The target was a proteic killer suppression protein from Sphingomonadaceae: MDVGVSDKRIKLLLRTKPGDPVKGLQPEVGYSIRIRFGVLRAADSLKDVADAHPEYRVHRWQGSKVRWSIDVTGNTRLLFNYDLKAKEVTDMIYDDPH

The starting binder was a nanobody: EVQLVESGGGLVQAGGSLRLSCAASGSTGSSYGSRWYRQAPGKQRELVASISYSGRTKYVDSVKGRFTISRDNAENTLYLQMNSLKPEDTAVYYCWDFIGGENVGEYWGQGTQVTVSS

This is the structural model for those sequences.
């Protein structure tokens, strides 16, 4: 499905060669984000991602109808909007509360 | 560098069968999702079948019950078993794969021609 990114660190990550450093992201975080981005791109719906990857703990963010969360590391995540009708991800950011 | 190479295409009579293969070469990790697409002359490329990381499969309605997608993860090879072929299945077939590891990314094959004669 289409995946729209608004986070500058993720945009930089996606145009950077795998294995090269990305400002603002630890290498293991960068790799995990690449995988989750690709899994979303490969999927037909967010439900398919949730079913295939229970370890991502796909869930609505704070009860939002539109905002969703996918785990990256223990206390970090990707946040994004998901359109149920269009099957489309937009406004993806990496959220690290530290 | 990772390359995807399709094989198993050719000319077959209607009602016949073909098995397409898509082998990944180079330094590769695990597949996180694989697909077969096809493109008939003058038409847009369409999704034919997909297989998820966990092995869940999906098919376009026109091939359900006739085509089977599978993946051998040990050999990094994607398959499409095509049975009961029809002239409308005539197209160039492309594999697509999302591969992890050192060369993490999306990859396309070059395509293999399938021609089904009446």
């Amino acid at each position: 499905m289409d995946v729209g990114v608004s986070d500058k660190r993720i945009k930089l990550l996606l145009r950077t060669k795998p294995g090269d450093p990305v400002k603002g992201l630890q290498p293991e975080v960068g790799y995990s984000i690449r995988i989750r981005f690709g899994v979303l791109r490969a999927a037909d719906s967010l439900k398919d991602v949730a079913d295939a990857h229970p370890e991502y703990r796909v869930h609505r963010w704070q009860g939002s109808k539109v905002r969703w969360s996918i785990d990256v590391t223990g206390n970090t995540r990707l946040l994004f909007n998901y359109d149920l009708k269009a099957k489309e991800v937009t406004d993806m950011i990496y959220d690290d509360p530290h | 560098e990772v390359q995807l190479v399709e094989s198993g295409g050719g000319l077959v009579q209607a009602g016949g069968s073909l098995r397409l293969s898509c082998a990944a070469s180079g330094s590769t990790g695990s597949s996180y999702g694989s697909r077969w697409y096809r493109q008939a002359p003058g038409k847009q490329r369409e999704l034919v079948a997909s297989i998820s990381y966990s092995g869940r499969t999906k098919y376009v309605d026109s091939v359900k019950g006739r085509f089977t997608i599978s993946r051998d993860n040990a050999e990094n090879t994607l398959y499409l078993q095509m049975n009961s072929l029809k002239p409308e299945d005539t197209a160039v077939y492309y594999c697509w794969d999302f591969i992890g590891g050192e060369n993490v990314g999306e990859y396309w094959g070059q395509g293999t021609q399938v021609t089904v004669s009446s």

The site was largely helical. Target Y31, I35, G38, V39 and A42 offered a mostly nonpolar surface, bordered by P18 and the basic R34 and R41, and the binder's CDR1 and CDR3 loops lay against it. CDR2 faced the target's acidic D44, D48 and D51, along with A52 and H53. Residues are numbered sequentially along each chain, without an antibody numbering scheme.

Every structure and change in binding described here was computed, and none was measured. Each mutant was made from the best design so far, called the template, and compared with it. All edits were to the binder.

The first mutant was K58N+V104G. K58 in CDR2 lay against target D44 and formed a salt bridge with D48, while V104 in CDR3 nestled among target P18, Y31 and R34. Predicted affinity was much lower, and no reliable complex emerged. Asparagine has no charge and glycine no side chain, so either loss could have been responsible.

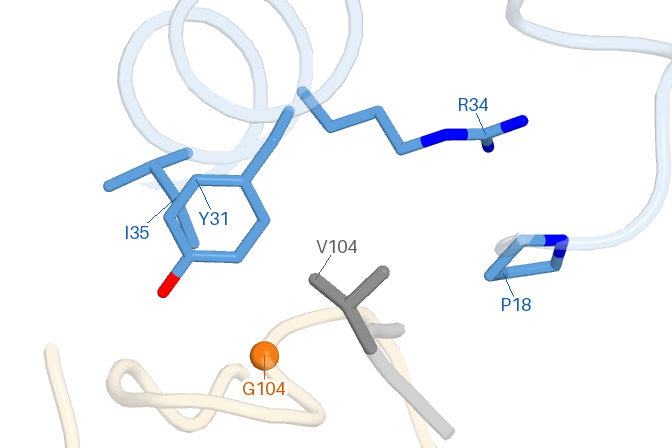
V104G is shown beside target P18, Y31, R34 and I35, with the old side chain gray, the new residue orange and the target's residues blue. Throughout, dashed lines are the polar contacts of just the one model drawn; the text counts only contacts that most of the models share.

In R56T+G100S, the edits replaced a CDR2 arginine paired with target D48 and D51 and a CDR3 glycine that grazed target Y31 and I35. The modelled interaction got far weaker, leaving the binder's placement uncertain. A short, neutral threonine probably could not stand in for arginine at the acidic patch, although serine may also have disturbed CDR3.

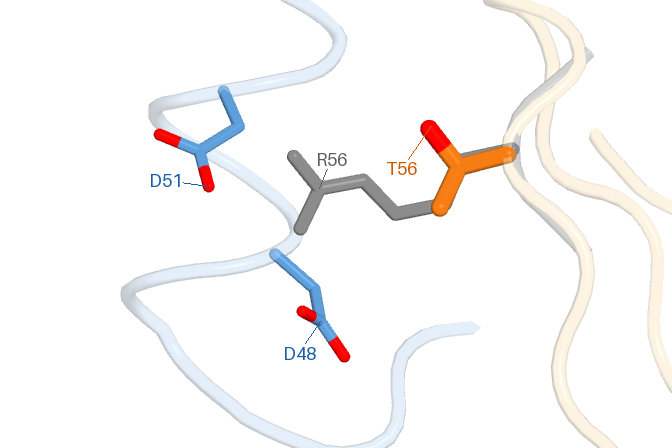
R56T is overlaid on the template's pose near target D48 and D51.

F98L+E106V altered CDR3, where F98 rested on target I35 and G38 and E106 formed a salt bridge with target R41. The predicted effect was strongly negative. There was no dependable structure to inspect, but leucine may have covered the flat surface at target G38 less well than a ring. Its effect could not be separated from that of the lost charge.

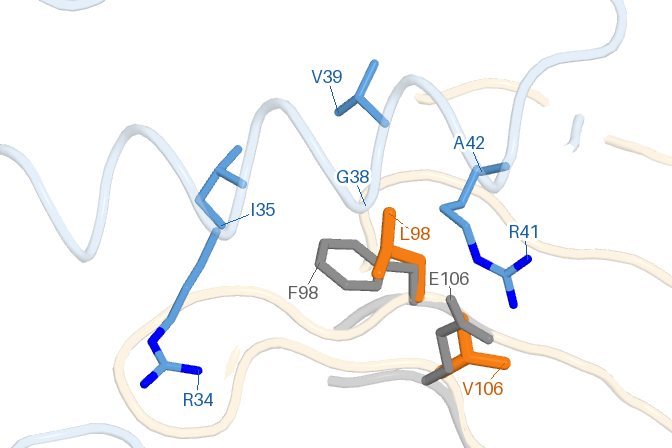
F98L+E106V is placed on the template's pose beside target I35, G38 and R41.

Next came R35Y+R56I. R35 in CDR1 hydrogen-bonded to the backbone of target R41 and A42 and leaned on A42, while R56 paired with target D48 and D51. This mutant was expected to be a much weaker binder and could not be placed reliably. Removing both arginines plausibly cost hydrogen bonds as well as attraction to the acidic patch.

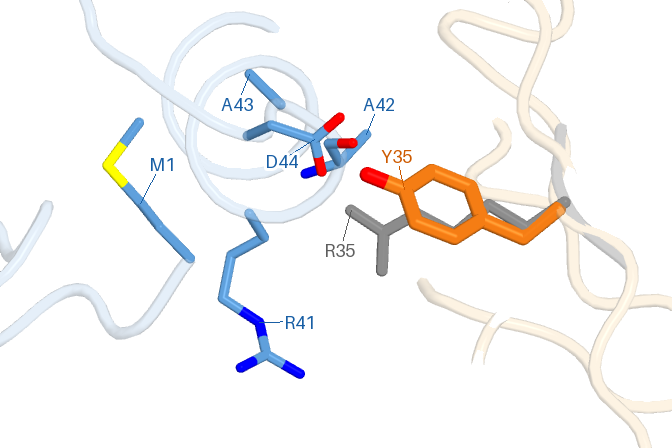
R35Y is superimposed on the template's pose near target R41, A42, A43 and D44.

R56K+W96D kept a positive charge opposite target D48 and D51 and replaced the CDR3 tryptophan lying on target A42. Predicted affinity was far lower, with no convincing binding geometry. Burying aspartate against alanine would likely be costly, though lysine may also have been a poor substitute for arginine's broad hydrogen-bonding group.

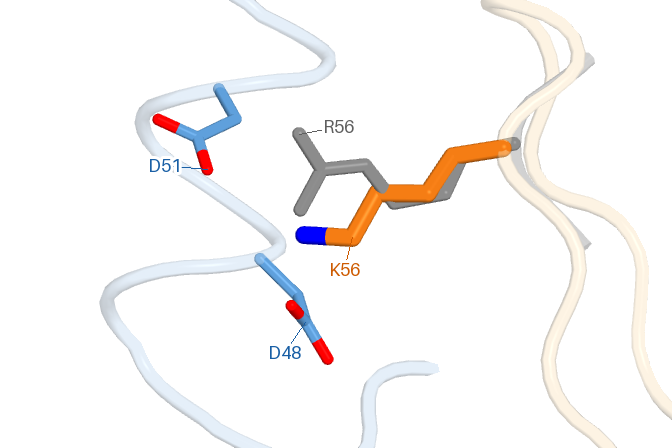
R56K appears on the template's pose with target D48 and D51.

G100A+V104W enlarged both the glycine that brushed target Y31 and I35 and the valine seated against target P18, Y31 and R34. The modelled interaction became much weaker, and its arrangement was unresolved. Tryptophan may have been too bulky for the valine's place, or alanine may have restricted the loop.

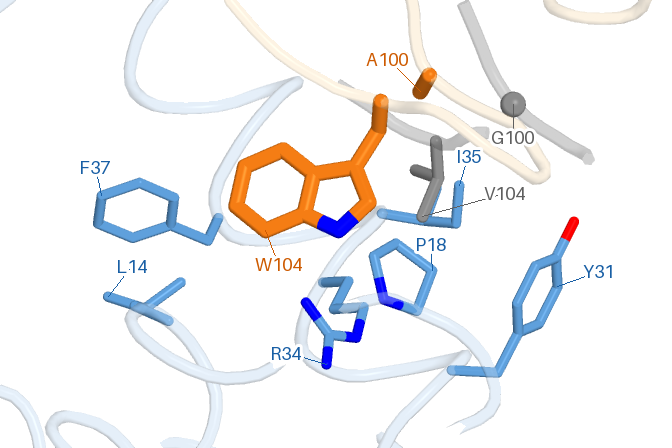
G100A+V104W is shown among target P18, Y31, R34 and I35.

K58N+E106Y exchanged the lysine that paired with target D48 and the glutamate that paired with target R41. The predicted effect was large and negative. No trustworthy complex was obtained, so the loss of salt bridges was only a possible explanation. K58N had again been accompanied by another edit, leaving its own effect unknown.

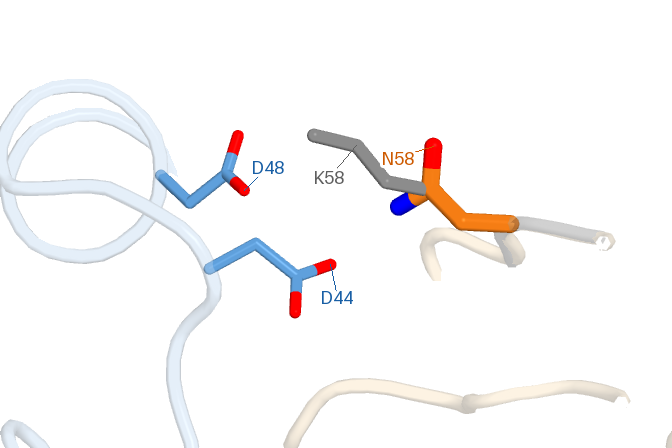
K58N is laid over the template's pose beside target D44 and D48.

In S52L+E106F, the CDR2 serine had no consistent partner, and the glutamate was again the one paired with target R41. Predicted affinity was much higher, and this mutant became the template. L52 lay against target D48, F106 covered target F37, G38 and R41, and binder Y32 gained contact with target H53. Added packing apparently outweighed the lost salt bridge: an aromatic ring can lie over a helical glycine and along an arginine side chain. Neither edit could take sole credit, especially since the similar tyrosine at 106 had fared badly alongside K58N.

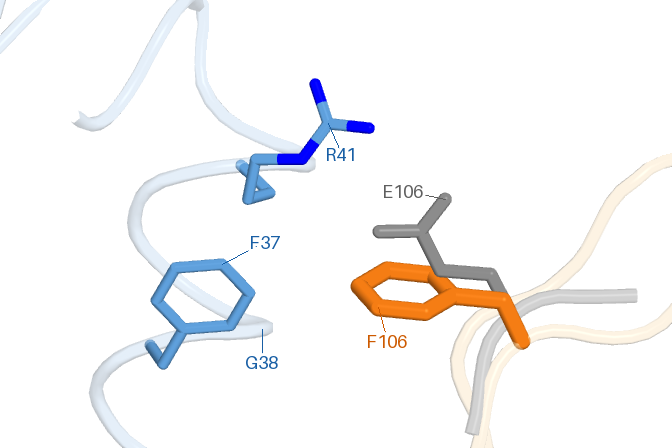
E106F is shown with target F37, G38 and R41.

On this template, Y53S+R56Y+G100P changed a tyrosine touching target H53, the arginine paired with target D48, and the glycine skimming target Y31 and I35. The modelled interaction got far weaker. Y56 hydrogen-bonded to target D48 and lay along D48, D51 and A52, but S53 and P100 had no lasting contacts. Binder L52 shifted from target D48 to A42 and A43, binder R35 gained a bond to the target A43 backbone, and binder Y32 lost target V39 and H53. The new contacts seemingly did not repay the lost charge and aromatic packing.

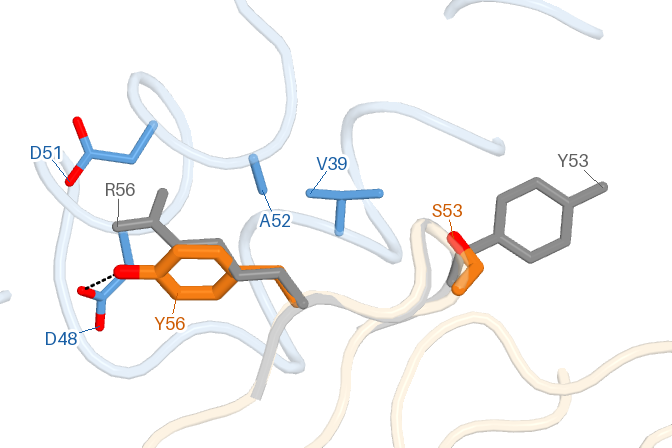
Y53S and R56Y are shown near target V39, D48, D51 and A52, with the template laid onto the mutant's pose.

Y32I+G100V+V104L introduced aliphatic side chains in CDR1 and CDR3. Y32 spanned target I35, V39 and H53, G100 lightly met target Y31 and I35, and V104 contacted target P18, Y31 and R34. The mutant was expected to be a far weaker binder, and its position on the target was uncertain. This suggested that shape mattered here as well as hydrophobicity.

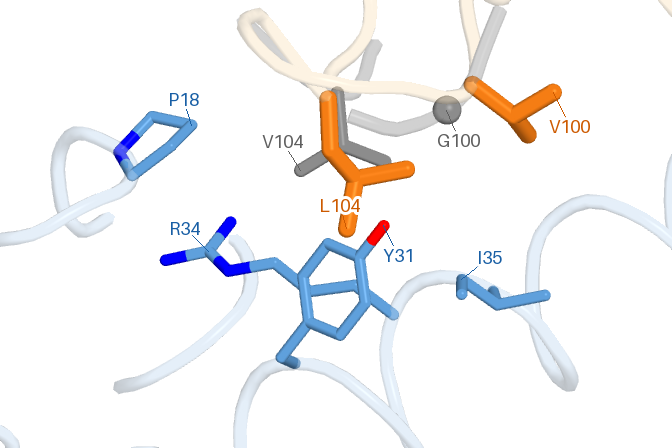
G100V and V104L appear beside target P18, Y31, R34 and I35.

L52T+S54T put threonines where L52 touched target D48 and S54 touched target A52. Predicted affinity was sharply lower. T54 kept the contact with target A52, whereas T52 had no stable partner, which pointed to the shorter side chain at 52 as the likelier cause.

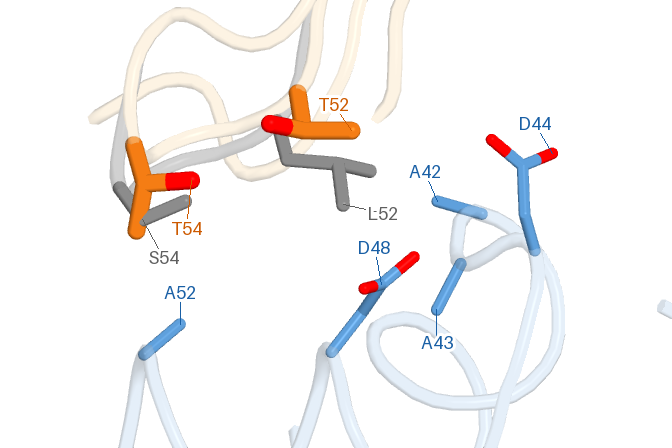
L52T+S54T is shown with target A42, A43, D44, D48 and A52.

R56Y+V104T replaced the arginine bridging to target D48 and the valine against target P18, Y31 and R34. The predicted effect was negative. Y56 lay along target D48, D51 and A52, but T104 lost steady contact. Binder Y32 traded target V39 and H53 for G38, binder R35 traded its bond to the target R41 backbone for a salt bridge with D44, and binder L52 reached target A42. Threonine resembles valine in shape, so its polarity may have mattered, as may the missing charge at 56.

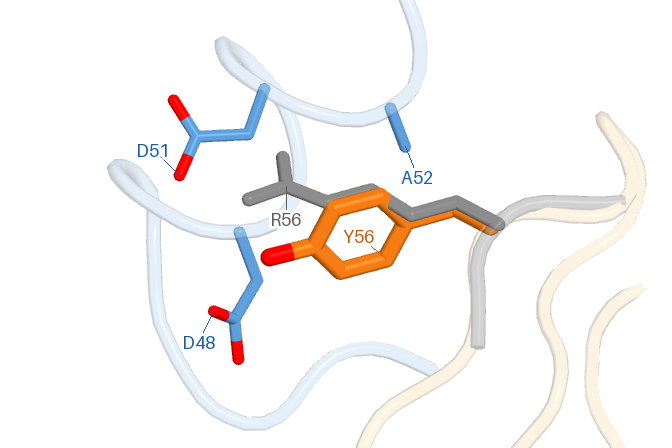
R56Y is shown near target D48, D51 and A52, with the template superimposed on the mutant's pose.

Y32R+F98N+V104L changed the rings that together covered target I35, G38, V39 and H53, plus the valine beside target P18, Y31 and R34. The modelled interaction was much weaker and yielded no credible structure. Arginine and asparagine were probably poor matches for the nonpolar helix face, though a contribution from leucine could not be excluded.

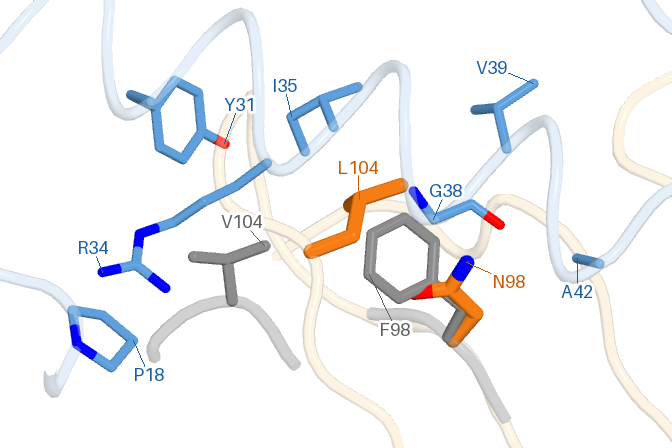
F98N and V104L are overlaid on the template's pose near target P18, Y31, R34, I35 and G38.

With Y32I+R56T, the edits fell on the tyrosine contacting target I35, V39 and H53 and the arginine paired with target D48. Predicted affinity was far lower, and the binder could not be positioned with confidence. Both replacements are shorter and branch close to the backbone, so they may have lacked the necessary reach; threonine also removed a charge.

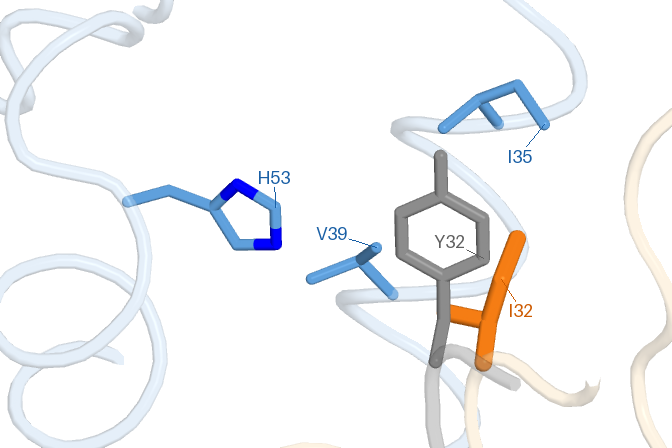
Y32I is shown beside target I35, V39 and H53.

S30I+S54T+K58N changed a CDR1 serine with no regular contact, the serine on target A52, and the lysine that now formed salt bridges with target D44 and D48. The predicted effect was positive, and all three edits joined S52L+E106F in the template. I30 made no steady contact, T54 stayed on target A52, and N58 only grazed target D44, so the contacts did not explain the gain. Still, K58N and S54T were evidently tolerable in this combination, despite their earlier appearances in mutants with lower predicted affinity.

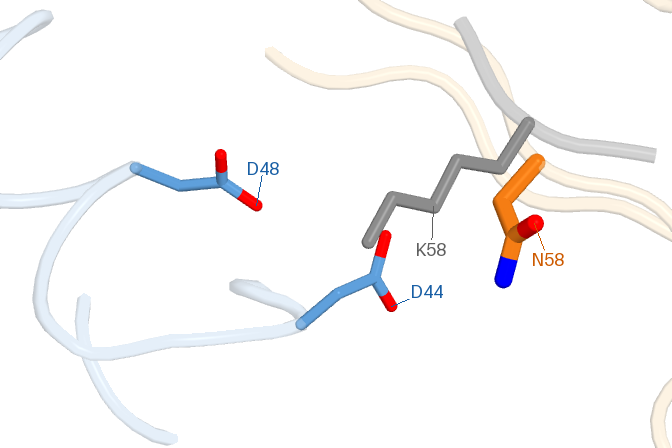
K58N is shown with target D44 and D48.

S50K+V104I lengthened a CDR2 serine in marginal contact with target D44 and the valine against target P18, Y31 and R34. The mutant was expected to be a much weaker binder. Yet K50 formed a salt bridge with target D44, I104 added target I35, and binder F98 reached target V39. Meanwhile, binder R35 and R56 lost their packing against target A42 and D48, respectively. Crowding or the cost of burying lysine may have outweighed the additions, but the contacts gave no clear answer.

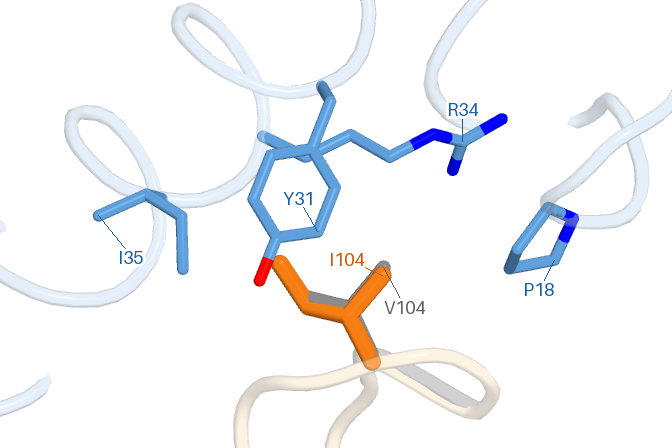
V104I appears among target P18, Y31, R34 and I35.

L52F+Y53N edited neighbours in CDR2: L52 rested on target D48, while Y53 had no persistent contact in this template. The modelled interaction got stronger, and both edits were carried forward. F52 fitted among target V39, A42, A43, D48, V49 and A52, and N53 hydrogen-bonded to target H53. Binder R35 lost its contacts with target A42, and binder R56 its packing against target D48, though that salt bridge remained. Filling a mostly nonpolar hollow and adding a polar bond plausibly compensated, in proportions that the paired edits left unknown.

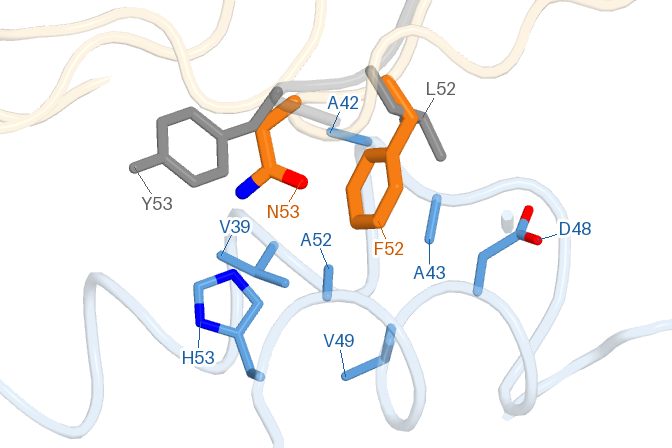
L52F+Y53N is shown with target V39, A42, A43, D48, V49, A52 and H53.

R35I+N53M substituted nonpolar residues for the arginine bonded to the backbone of target R41 and the asparagine bonded to target H53. Predicted affinity was much lower, with no well-defined complex. Neither new side chain could donate a hydrogen bond, which offered a likely reason.

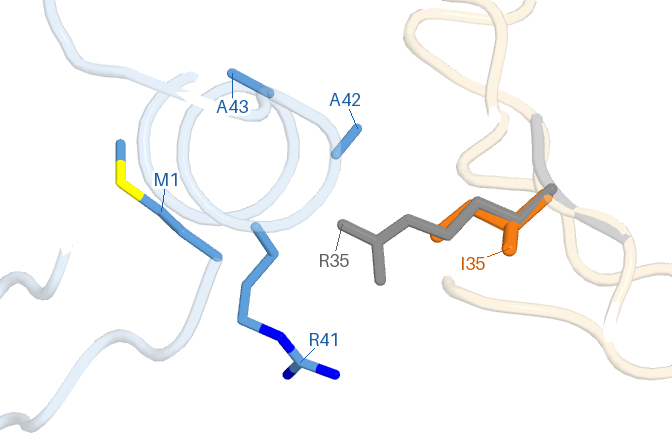
R35I is laid onto the template's pose near target M1, R41, A42 and A43.

G33Y+F98Y placed tyrosines at a CDR1 glycine that just reached target A42 and at the phenylalanine over target I35 and G38. The predicted effect was strongly negative, and the binding geometry was uncertain. There may have been no room for a ring at 33, or no partner for a buried hydroxyl at 98.

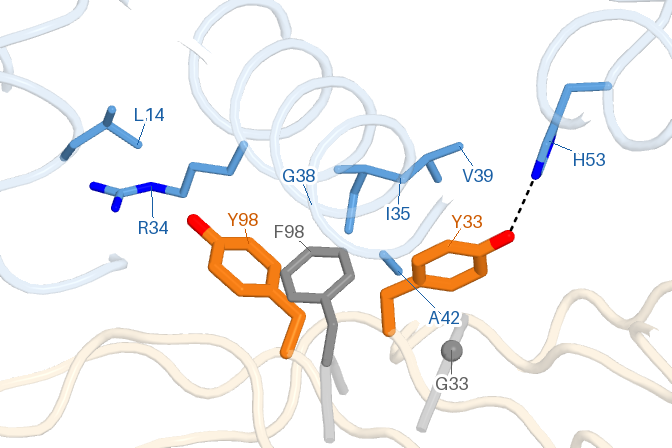
G33Y+F98Y is shown near target I35, G38, V39, A42 and H53.

The best design overall carried S30I+S52F+Y53N+S54T+K58N+E106F. Its interface was modelled with confidence, and its predicted affinity was far higher than that of the starting nanobody.

Its sequence was: EVQLVESGGGLVQAGGSLRLSCAASGSTGISYGSRWYRQAPGKQRELVASIFNTGRTNYVDSVKGRFTISRDNAENTLYLQMNSLKPEDTAVYYCWDFIGGENVGFYWGQGTQVTVSS

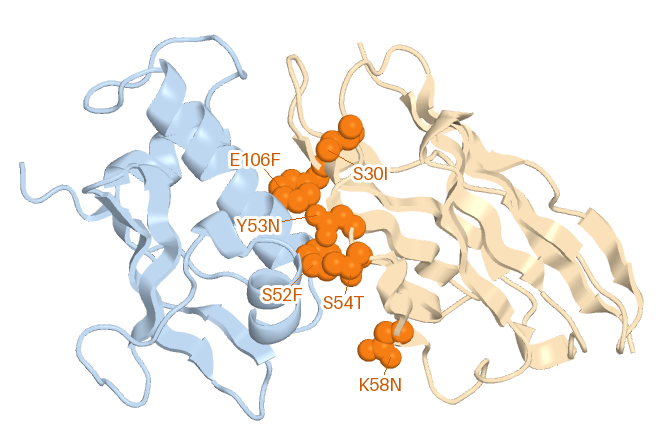
The whole final complex is shown with the target pale blue, the binder pale orange and the side chains that differ from the start as orange spheres.

Against this target, the predictions favored aromatic side chains laid over the small and nonpolar residues of the helices. Binder Y32 and F98 covered target I35, G38 and V39, W96 met target A42, F106 lay over target F37, G38 and R41, and F52 occupied the hollow lined by target V39, A42 and V49. A compact, nonpolar valine at binder position 104 suited target P18, Y31 and R34.

Around this packing, the favored design placed polar groups: binder R56 paired with target D48, while R35 bonded to the target R41 backbone, S50 to target D44, N53 to target H53, and the G101 backbone to target Y31. The small T54 rested on target A52. Not every salt bridge appeared necessary, since those at binder positions 58 and 106 were given up as predicted affinity rose.

The predictions disfavored mutants that removed arginine at binder position 35 or 56, replaced the rings at 32, 96 or 98, enlarged the glycines at 33 or 100, put lysine at 50 or a short polar residue at 52, or changed the size or polarity of V104. Because every mutant combined edits, these preferences were inferences about individual positions, and they applied most firmly to the combinations modelled.